The target is the reductase C-terminal domain-containing protein from Malikia granosa.

Target sequence, possibly a single domain: MLQQSRSDQYNLNIQVLGIPLNDVEGIQRGSVESGQFSVFQFSGERLHSVISVNAPRDIKVAKRWLKQGTCPSPDVIADPSVRLDKLERAA

Starting nanobody, numbered sequentially along the chain: QVQLQESGGGLVQPGGSLRLSCAASGDVSSIFLMGWYRQSPGKQRELVATIFVSGFTEHVYSVKGRFTISRENAKNAWYLQMNSLKPEDTGVYYCHALSRGRVNSWGQGTQVTVSS

Predicted complex (target, then binder):
């Protein structure tokens, strides 16, 4: 294998919205094993922060949710069969 | 639970270097994302650099080429090598870990001051 930059080959994308809360359990979508996942944290009913690894669609919708102050329920967010970007069509 | 402790901060002149260290204890085998954040006076805490359990790293644009995150698995520690420091790098630097169970952990912070 030609030695290429590992960042080019694996193109890791790590994005953080907001500031994660200490010792508060988040909601995970995706898996660490796949290298594609997001961890969403809530403060009360409002989305507080998101950390995403190689999940740019999750970050895209989360930016909007943070601005609006509304978002889907944790159960919907955790369900990988639900297309989060399609939920935004009602807004 | 995971406990984090930073060290290595201090006062340095512009163009100087510092190396920050983060030591992790507790349930360290559960950590899969490690990082450094900083908070400048009057601003929100912001990401500086992260390293994923696979070894891949990400640095924010403002520090690329000057700062390098690294990890020492045998010591359950990660580091931030900061070179070519500028006054705008002044702030409190926090180490951060994301663990299985979807829990974030923070250190107490270490002050970095860059001034002539």
């Amino acid at each position: 294998m030609l030695q290429q930059s590992r960042s080019d080959q694996y193109n890791l994308n790590i994005q953080v919205l907001g500031i994660p809360l200490n010792d508060v359990e988040g909601i995970q979508r995706g898996s660490v094993e796949s290298g594609q996942f997001s961890v969403f944290q809530f403060s009360g009913e409002r989305l507080h922060s998101v950390i995403s690894v190689n999940a740019p669609r999750d970050i895209k919708v989360a930016k909007r949710w943070l601005k609006q102050g509304t978002c889907p329920s944790p159960d919907v967010i955790a369900d990988p069969s639900v297309r989060l970007d399609k939920l935004e069509r009602a807004a | 639970q995971v406990q984090l402790q930073e060290s290595g901060g201090g006062l340095v002149q512009p163009g100087g270097s510092l190396r920050l260290s983060c030591a992790a204890s507790g349930d360290v085998s559960s950590i899969f994302l490690m990082g450094w954040y900083r908070q400048s006076p009057g601003k929100q805490r912001e990401l500086v650099a992260t390293i994923f359990v696979s070894g891949f790293t990400e640095h924010v644009y403002s520090v690329k080429g000057r700062f390098t995150i690294s990890r020492e698995n045998a010591k359950n520690a990660w580091y931030l090598q900061m070179n070519s420091l500028k006054p705008e790098d002044t702030g409190v630097y926090y180490c951060h870990a994301l663990s299985r169970g979807r829990v974030n952990s923070w250190g107490q912070g270490t002050q970095v001051t860059v001034s002539s």

All structures and binding effects here are computed predictions, not experimental findings.

## Candidate 1: position 58

Within the binder, changing Glu58 to Met sharply decreases predicted affinity. This CDR2 glutamate lies against target Ile14, where methionine looks like a reasonable hydrophobic partner. However, the variant cannot be placed reliably on the target, so no contacts explain the loss. The starting design remains the current lead.

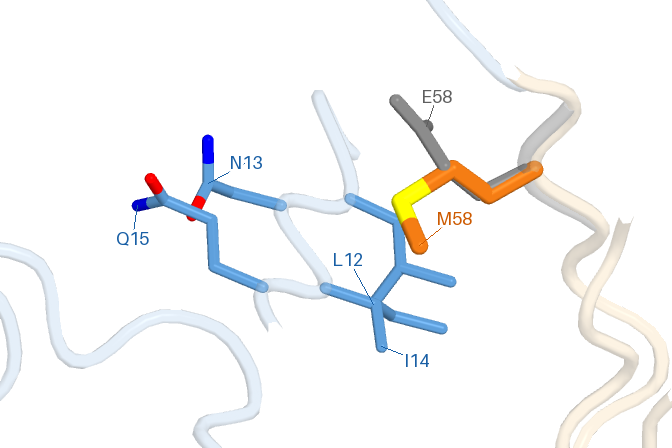
Glu58 to Met near target Leu12 and Ile14, overlaid on the earlier pose, with the old side chain gray, the new one orange and target residues blue. The close-ups each come from a single predicted structure, whose polar contacts are dashed; only those that persist from model to model count as bonds in the text.

## Candidate 2: positions 52 and 104

Introduce Phe52 to Tyr with Asn104 to Lys and you get a steep decline in predicted binding. In the current lead, CDR2's Phe52 rests on target Val32 and Phe37, while CDR3's Asn104 touches target Pro20 and forms a backbone-to-backbone hydrogen bond with target Asp23. The variant has no dependable pose, and we can't tell whether the added hydroxyl, the long cationic chain or both are responsible.

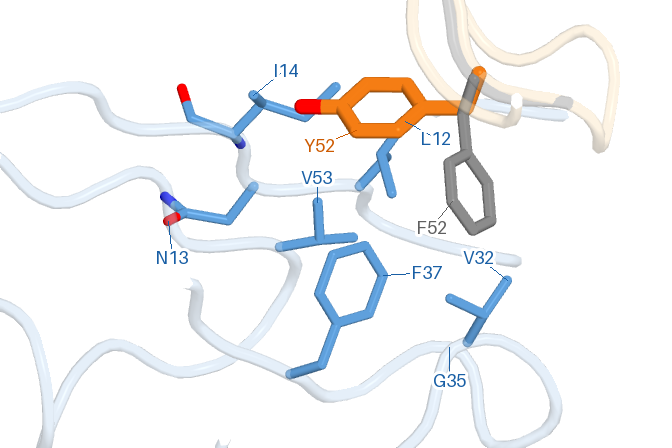
Phe52 to Tyr near target Val32 and Phe37, overlaid on the earlier pose.

## Candidate 3: position 104

The Asn104 to Arg variant is compared with the current lead, and its predicted binding is much worse. A positive charge near target Asp23 sounds attractive, but the existing bond there is between backbones. With no trustworthy pose to inspect, one inference is that arginine is too long to sit beside that target loop.

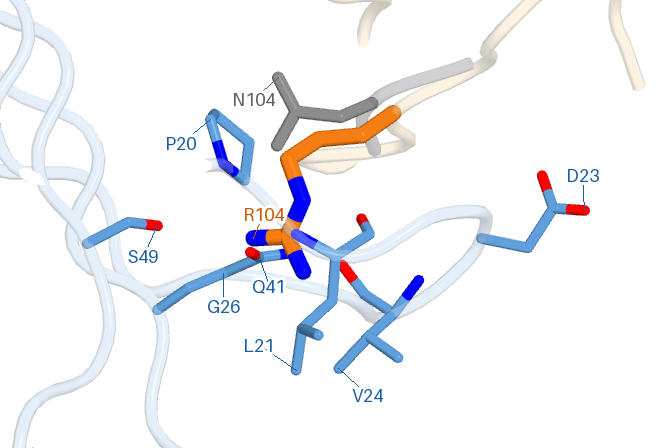
Asn104 to Arg near target Pro20 and Asp23, overlaid on the earlier pose.

## Candidate 4: positions 102 and 104

With Arg102 to Gln and Asn104 to Thr, predicted binding strength shrinks. CDR3's Arg102 lies along target residues Glu25 to Gln28 and forms a salt bridge with Glu25. Glutamine keeps the backbone bond to target Gly26 and hydrogen-bonds to target Gln28, but cannot supply the charge. Binder Arg100 also loses its salt bridge to target Glu33.

Thr104 preserves asparagine's contacts and adds hydrogen bonds to target Gln41 and the Leu21 backbone. Those gains may not cover the lost charge pairs, though either substitution could be costly.

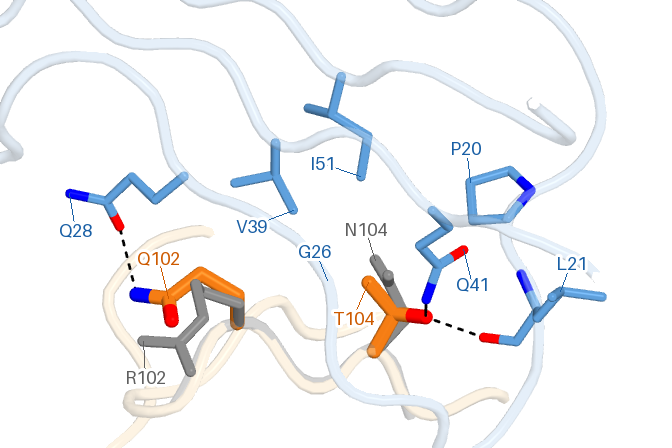
Arg102 to Gln and Asn104 to Thr, with target Pro20, Gly26, Gln28 and Gln41.

## Candidate 5: positions 50 and 100

Next to the current lead, the variant with Thr50 to Glu and Arg100 to Tyr is predicted to bind about equally well. It adopts a different pose, though. CDR2 position 50 leaves target Ile14 for salt bridges with target Lys63 and Lys67. CDR3 position 100 gives up target Glu33 to lie against target Ile19 and His48, hydrogen-bonding to their backbones. That says little about what fits the original site, and the current lead stays.

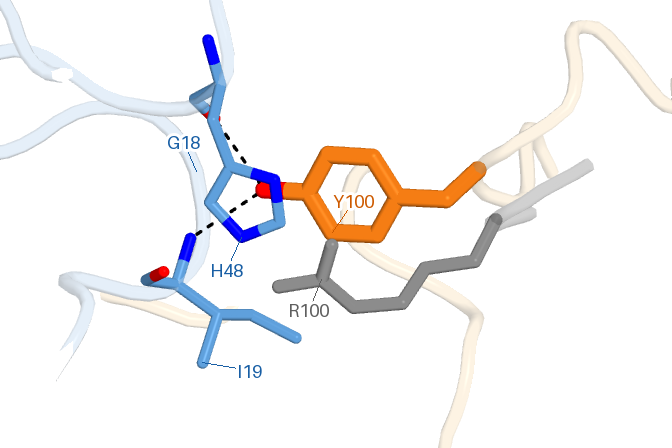
Arg100 to Tyr near target Ile19 and His48, with the old binder overlaid on the new pose.

## Candidate 6: positions 32 and 56

The prediction for Phe32 to Tyr plus Phe56 to His is reduced affinity. The partners stay the same: target Val32 and Phe37 for position 32 in CDR1, and target Leu12 for position 56 in CDR2. Both new rings are more polar, which plausibly suits these greasy surfaces less, but their effects can't be separated.

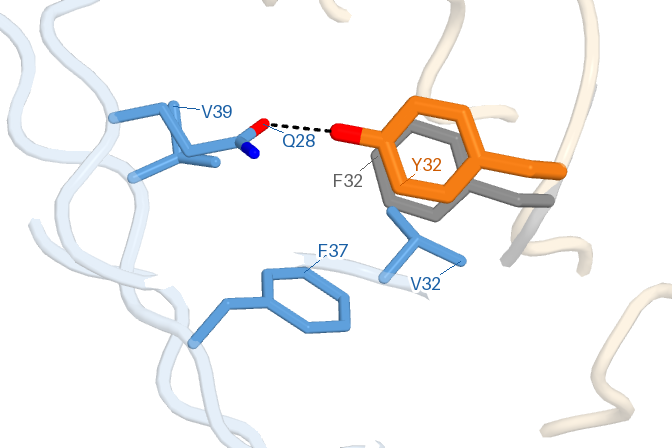
Phe32 to Tyr beside target Val32 and Phe37.

## Candidate 7: positions 52 and 104

Changing Phe52 to Arg and Asn104 to Gly greatly decreases the binder's predicted affinity. No reliable pose emerges. Arginine would bring a charge to the hydrophobic patch at target Val32 and Phe37, while glycine would remove the side chain beside target Pro20 and loosen the backbone. Either could matter.

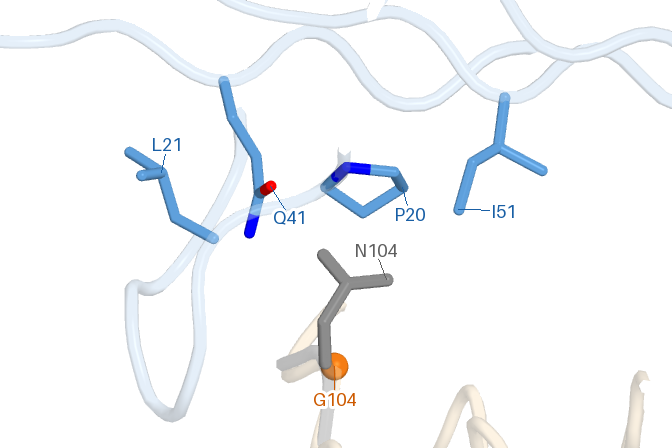
Asn104 to Gly near target Pro20, Leu21, Gln41 and Ile51.

## Candidate 8: position 104

Introduce Asn104 to Ile and the result is a large drop in predicted binding. Isoleucine is close to asparagine in size and might seem a good neighbor for target Pro20, yet the complex becomes uncertain. Perhaps this position needs polarity as well as compactness.

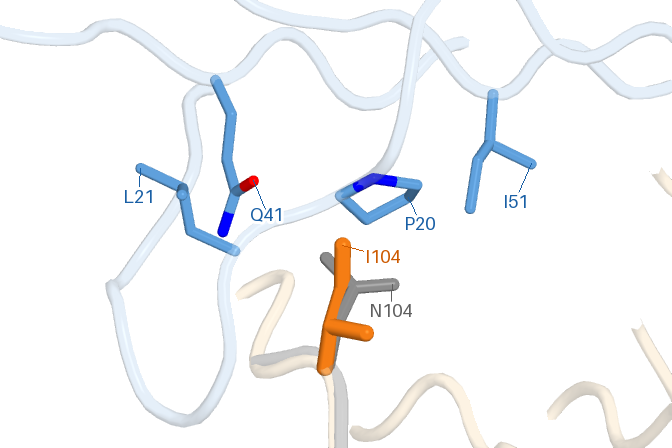
Asn104 to Ile near target Pro20 and Gln41, overlaid on the earlier pose.

## Candidate 9: position 104

Against the current lead, Asn104 to Ser is predicted to bind worse. Serine keeps the backbone bond to target Asp23 and gains a hydrogen bond to target Gln41, but loses contact with target Pro20, which binder His96 now touches. As with threonine, a small polar side chain preserves the pose, yet asparagine apparently fits better.

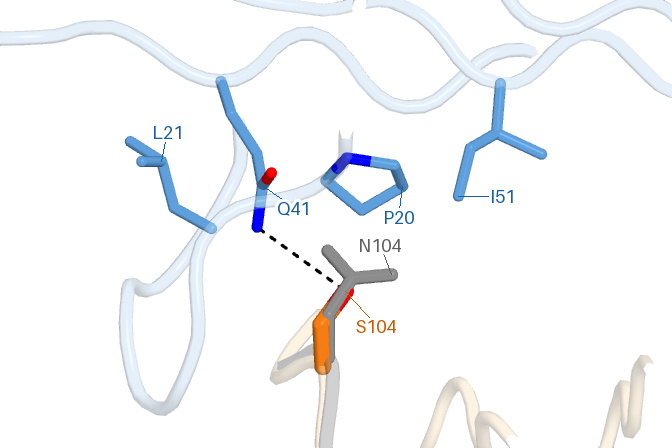
Asn104 to Ser near target Pro20 and Gln41.

## Candidate 10: position 52

For Phe52 to Tyr alone, predicted binding strength shrinks dramatically. This isolates half of candidate 2, and again the pose is unreliable. One added hydroxyl is enough, perhaps because the space by target Val32 and Phe37 offers it neither room nor a hydrogen-bond partner.

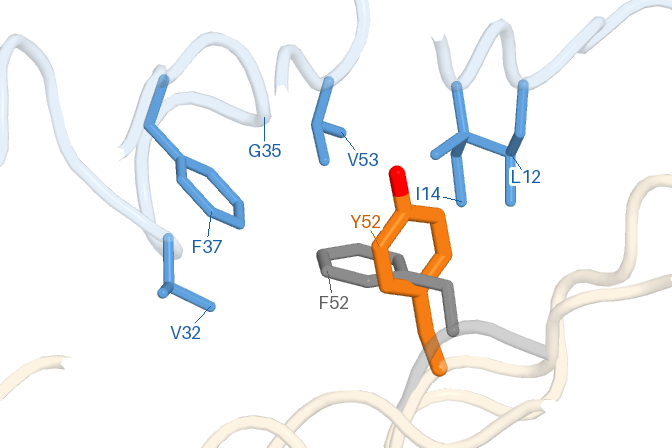
Phe52 to Tyr near target Val32, Gly35 and Phe37.

## Candidate 11: positions 52 and 56

The variant with Phe52 to Ala and Phe56 to Leu is predicted to bind better than the current lead. Ala52 touches target Leu12 instead of Val32 and Phe37, while Leu56 keeps Leu12 and adds target Tyr10. At target Ile14, binder Leu47 gains a contact and Glu58 loses one.

So the ring at 52 is dispensable. Smaller nonpolar side chains may let CDR2 settle more comfortably, though neither substitution is tested alone. Both carry forward in the new current lead.

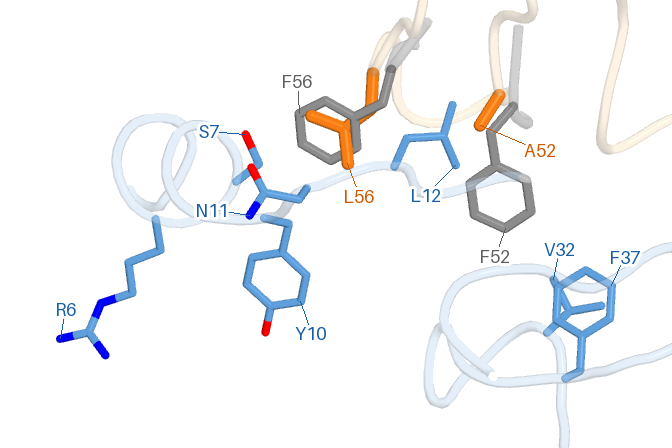
Phe52 to Ala and Phe56 to Leu, with target Tyr10, Leu12, Val32 and Phe37.

## Candidate 12: positions 32 and 100

Phe32 to Ala with Arg100 to Gly comes out as affinity-enhancing in the prediction. Ala32 retains target Val32 but loses Phe37. Gly100 gives up the salt bridge to target Glu33 and only grazes target Gln28. Binder Arg102 loses some packing, while binder Ser105 gains a hydrogen bond to target Asp23.

These mostly lost contacts don't readily explain the gain, although shedding bulk may help the loops seat themselves. The pair joins the current lead.

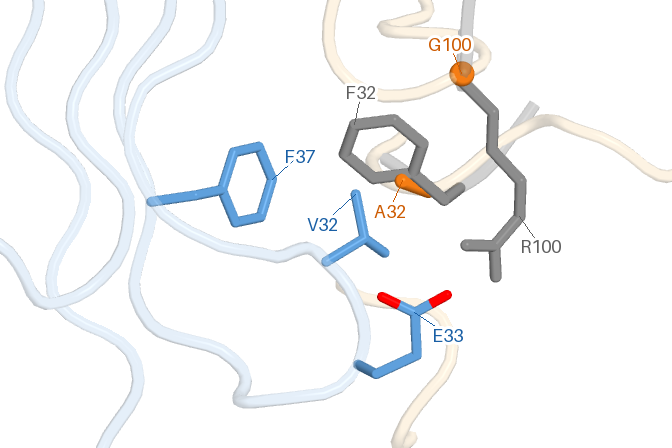
Phe32 to Ala and Arg100 to Gly, with target Val32, Glu33 and Phe37.

## Candidate 13: position 57

Within the binder, changing Thr57 to Glu increases predicted affinity. This CDR2 threonine only brushes target Leu12, whereas the longer, negative glutamate forms a salt bridge with Arg6 in a target loop. Binder Leu33 also gains contact with target Val53, and binder Ser54 hydrogen-bonds to the backbone of target Glu33. The new charge pair probably helps anchor CDR2, and this becomes the current lead.

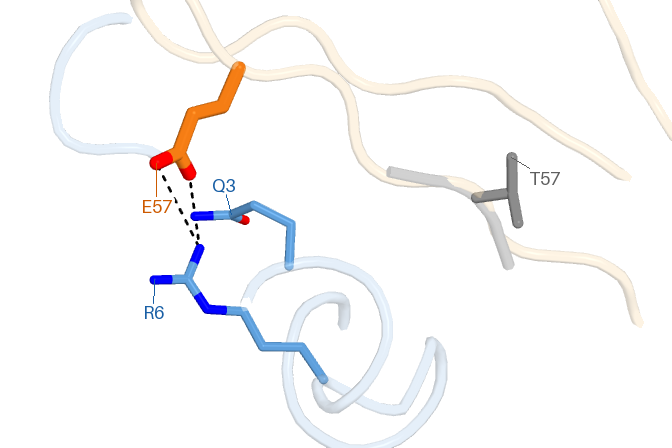
Thr57 to Glu near target Gln3 and Arg6, with the old binder overlaid on the new pose.

## Candidate 14: positions 101 and 103

Introduce Gly101 to Ser and Val103 to Glu, both in CDR3, and predicted binding falls steeply. Gly101 skims target Gln28, Val32, Phe37 and Val39, while serine hydrogen-bonds to Gln28. Val103 rests against target Asp23 and Glu25, but glutamate finds no stable partner, and the bond from binder Ser105 to Asp23 disappears. Repulsion from those two acids is plausible, though serine may contribute too.

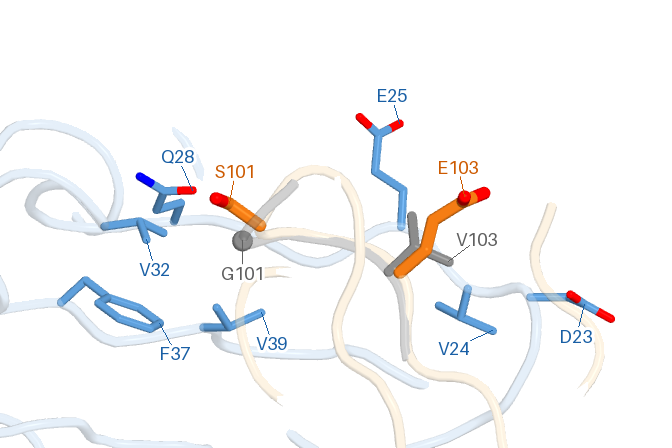
Gly101 to Ser and Val103 to Glu, with target Asp23, Glu25, Gln28 and Phe37.

## Candidate 15: position 104

Compared with the current lead, Asn104 to Trp is predicted to bind far worse. No credible pose replaces asparagine's contacts with target Pro20 and Asp23. The bulky indole presumably doesn't fit, consistent with only compact polar residues holding the pose here.

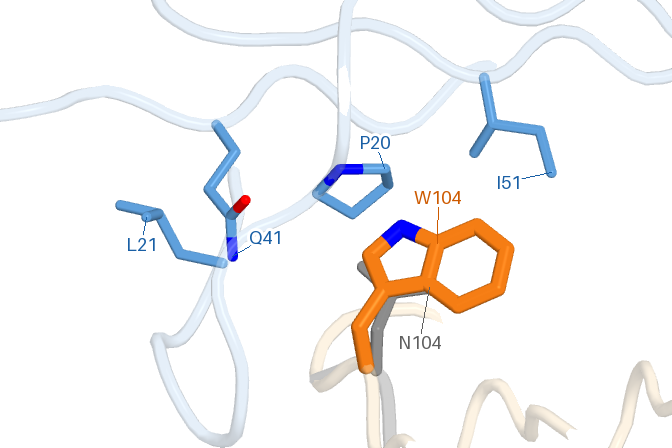
Asn104 to Trp near target Pro20, Leu21, Gln41 and Ile51.

## Candidate 16: positions 53 and 101

With Val53 to Asn and Gly101 to Ser, predicted binding strength shrinks substantially. CDR2's Val53 lightly touches target Val32, while asparagine has no lasting contact. Ser101 again bonds to target Gln28, but the pose shifts. Binder Leu56 and Glu58 pick up target Ile14 and binder Leu98 picks up target Ile51, while the recently gained contacts of binder Leu33, Ser54 and Ser105 vanish. Serine features in both this loss and candidate 14, suggesting little room at 101, but it is never isolated.

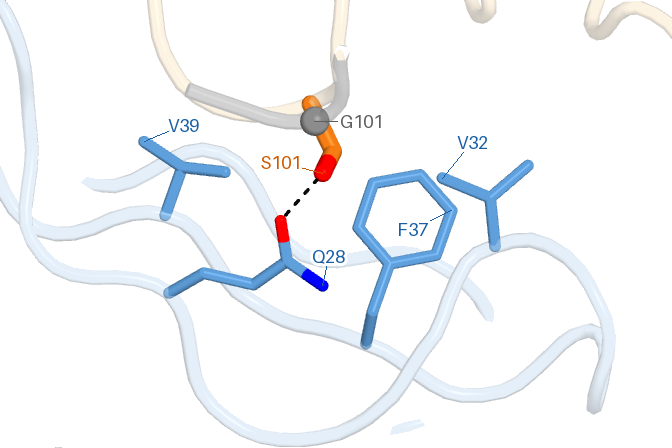
Gly101 to Ser near target Gln28, Val32, Phe37 and Val39.

## What the predictions favor

The best design is candidate 13, predicted to bind far better than the start, with a confidently modelled interface. It carries Phe32 to Ala, Phe52 to Ala, Phe56 to Leu, Thr57 to Glu and Arg100 to Gly.

Final sequence: QVQLQESGGGLVQPGGSLRLSCAASGDVSSIALMGWYRQSPGKQRELVATIAVSGLEEHVYSVKGRFTISRENAKNAWYLQMNSLKPEDTGVYYCHALSGGRVNSWGQGTQVTVSS

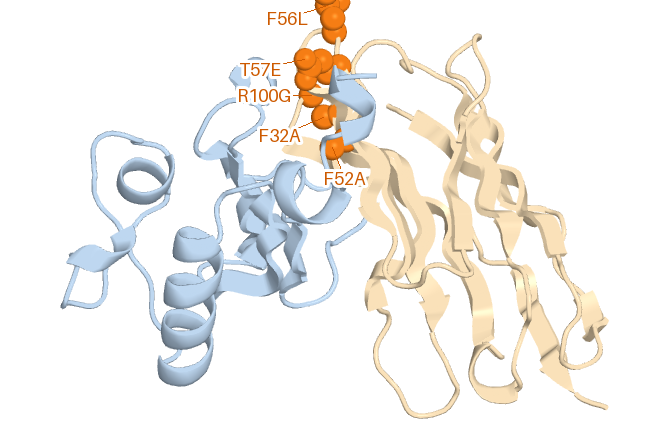
The whole final complex, with the target pale blue, the binder pale orange and side chains that differ from the start as orange spheres.

The predictions favor covering the target's hydrophobic face without crowding it. Binder Ala32 meets Val32, Leu33 meets Val53, and Leu98 meets Phe37 and Val39. Binder Leu47, Thr50, Ala52, His59 and Tyr61 cover target Leu12 and Ile14. Small or aliphatic side chains are preferred at 32, 52 and 56, on evidence from paired substitutions.

Around that face, the favored design pairs binder Glu57 with target Arg6 and binder Arg102 with target Glu25. Binder residues 102 to 106 follow the target loop from Pro20 to Gly26, using backbone hydrogen bonds, an uncharged Val103, a compact polar Asn104 and the framework's Trp106.

The clearest things to avoid are replacing Asn104, tyrosine at 52 and methionine at 58. With less certainty, the predictions also disfavor polar rings at 32 and 56, arginine at 52, asparagine at 53, serine at 101, losing the charge at 102 and an acid at 103.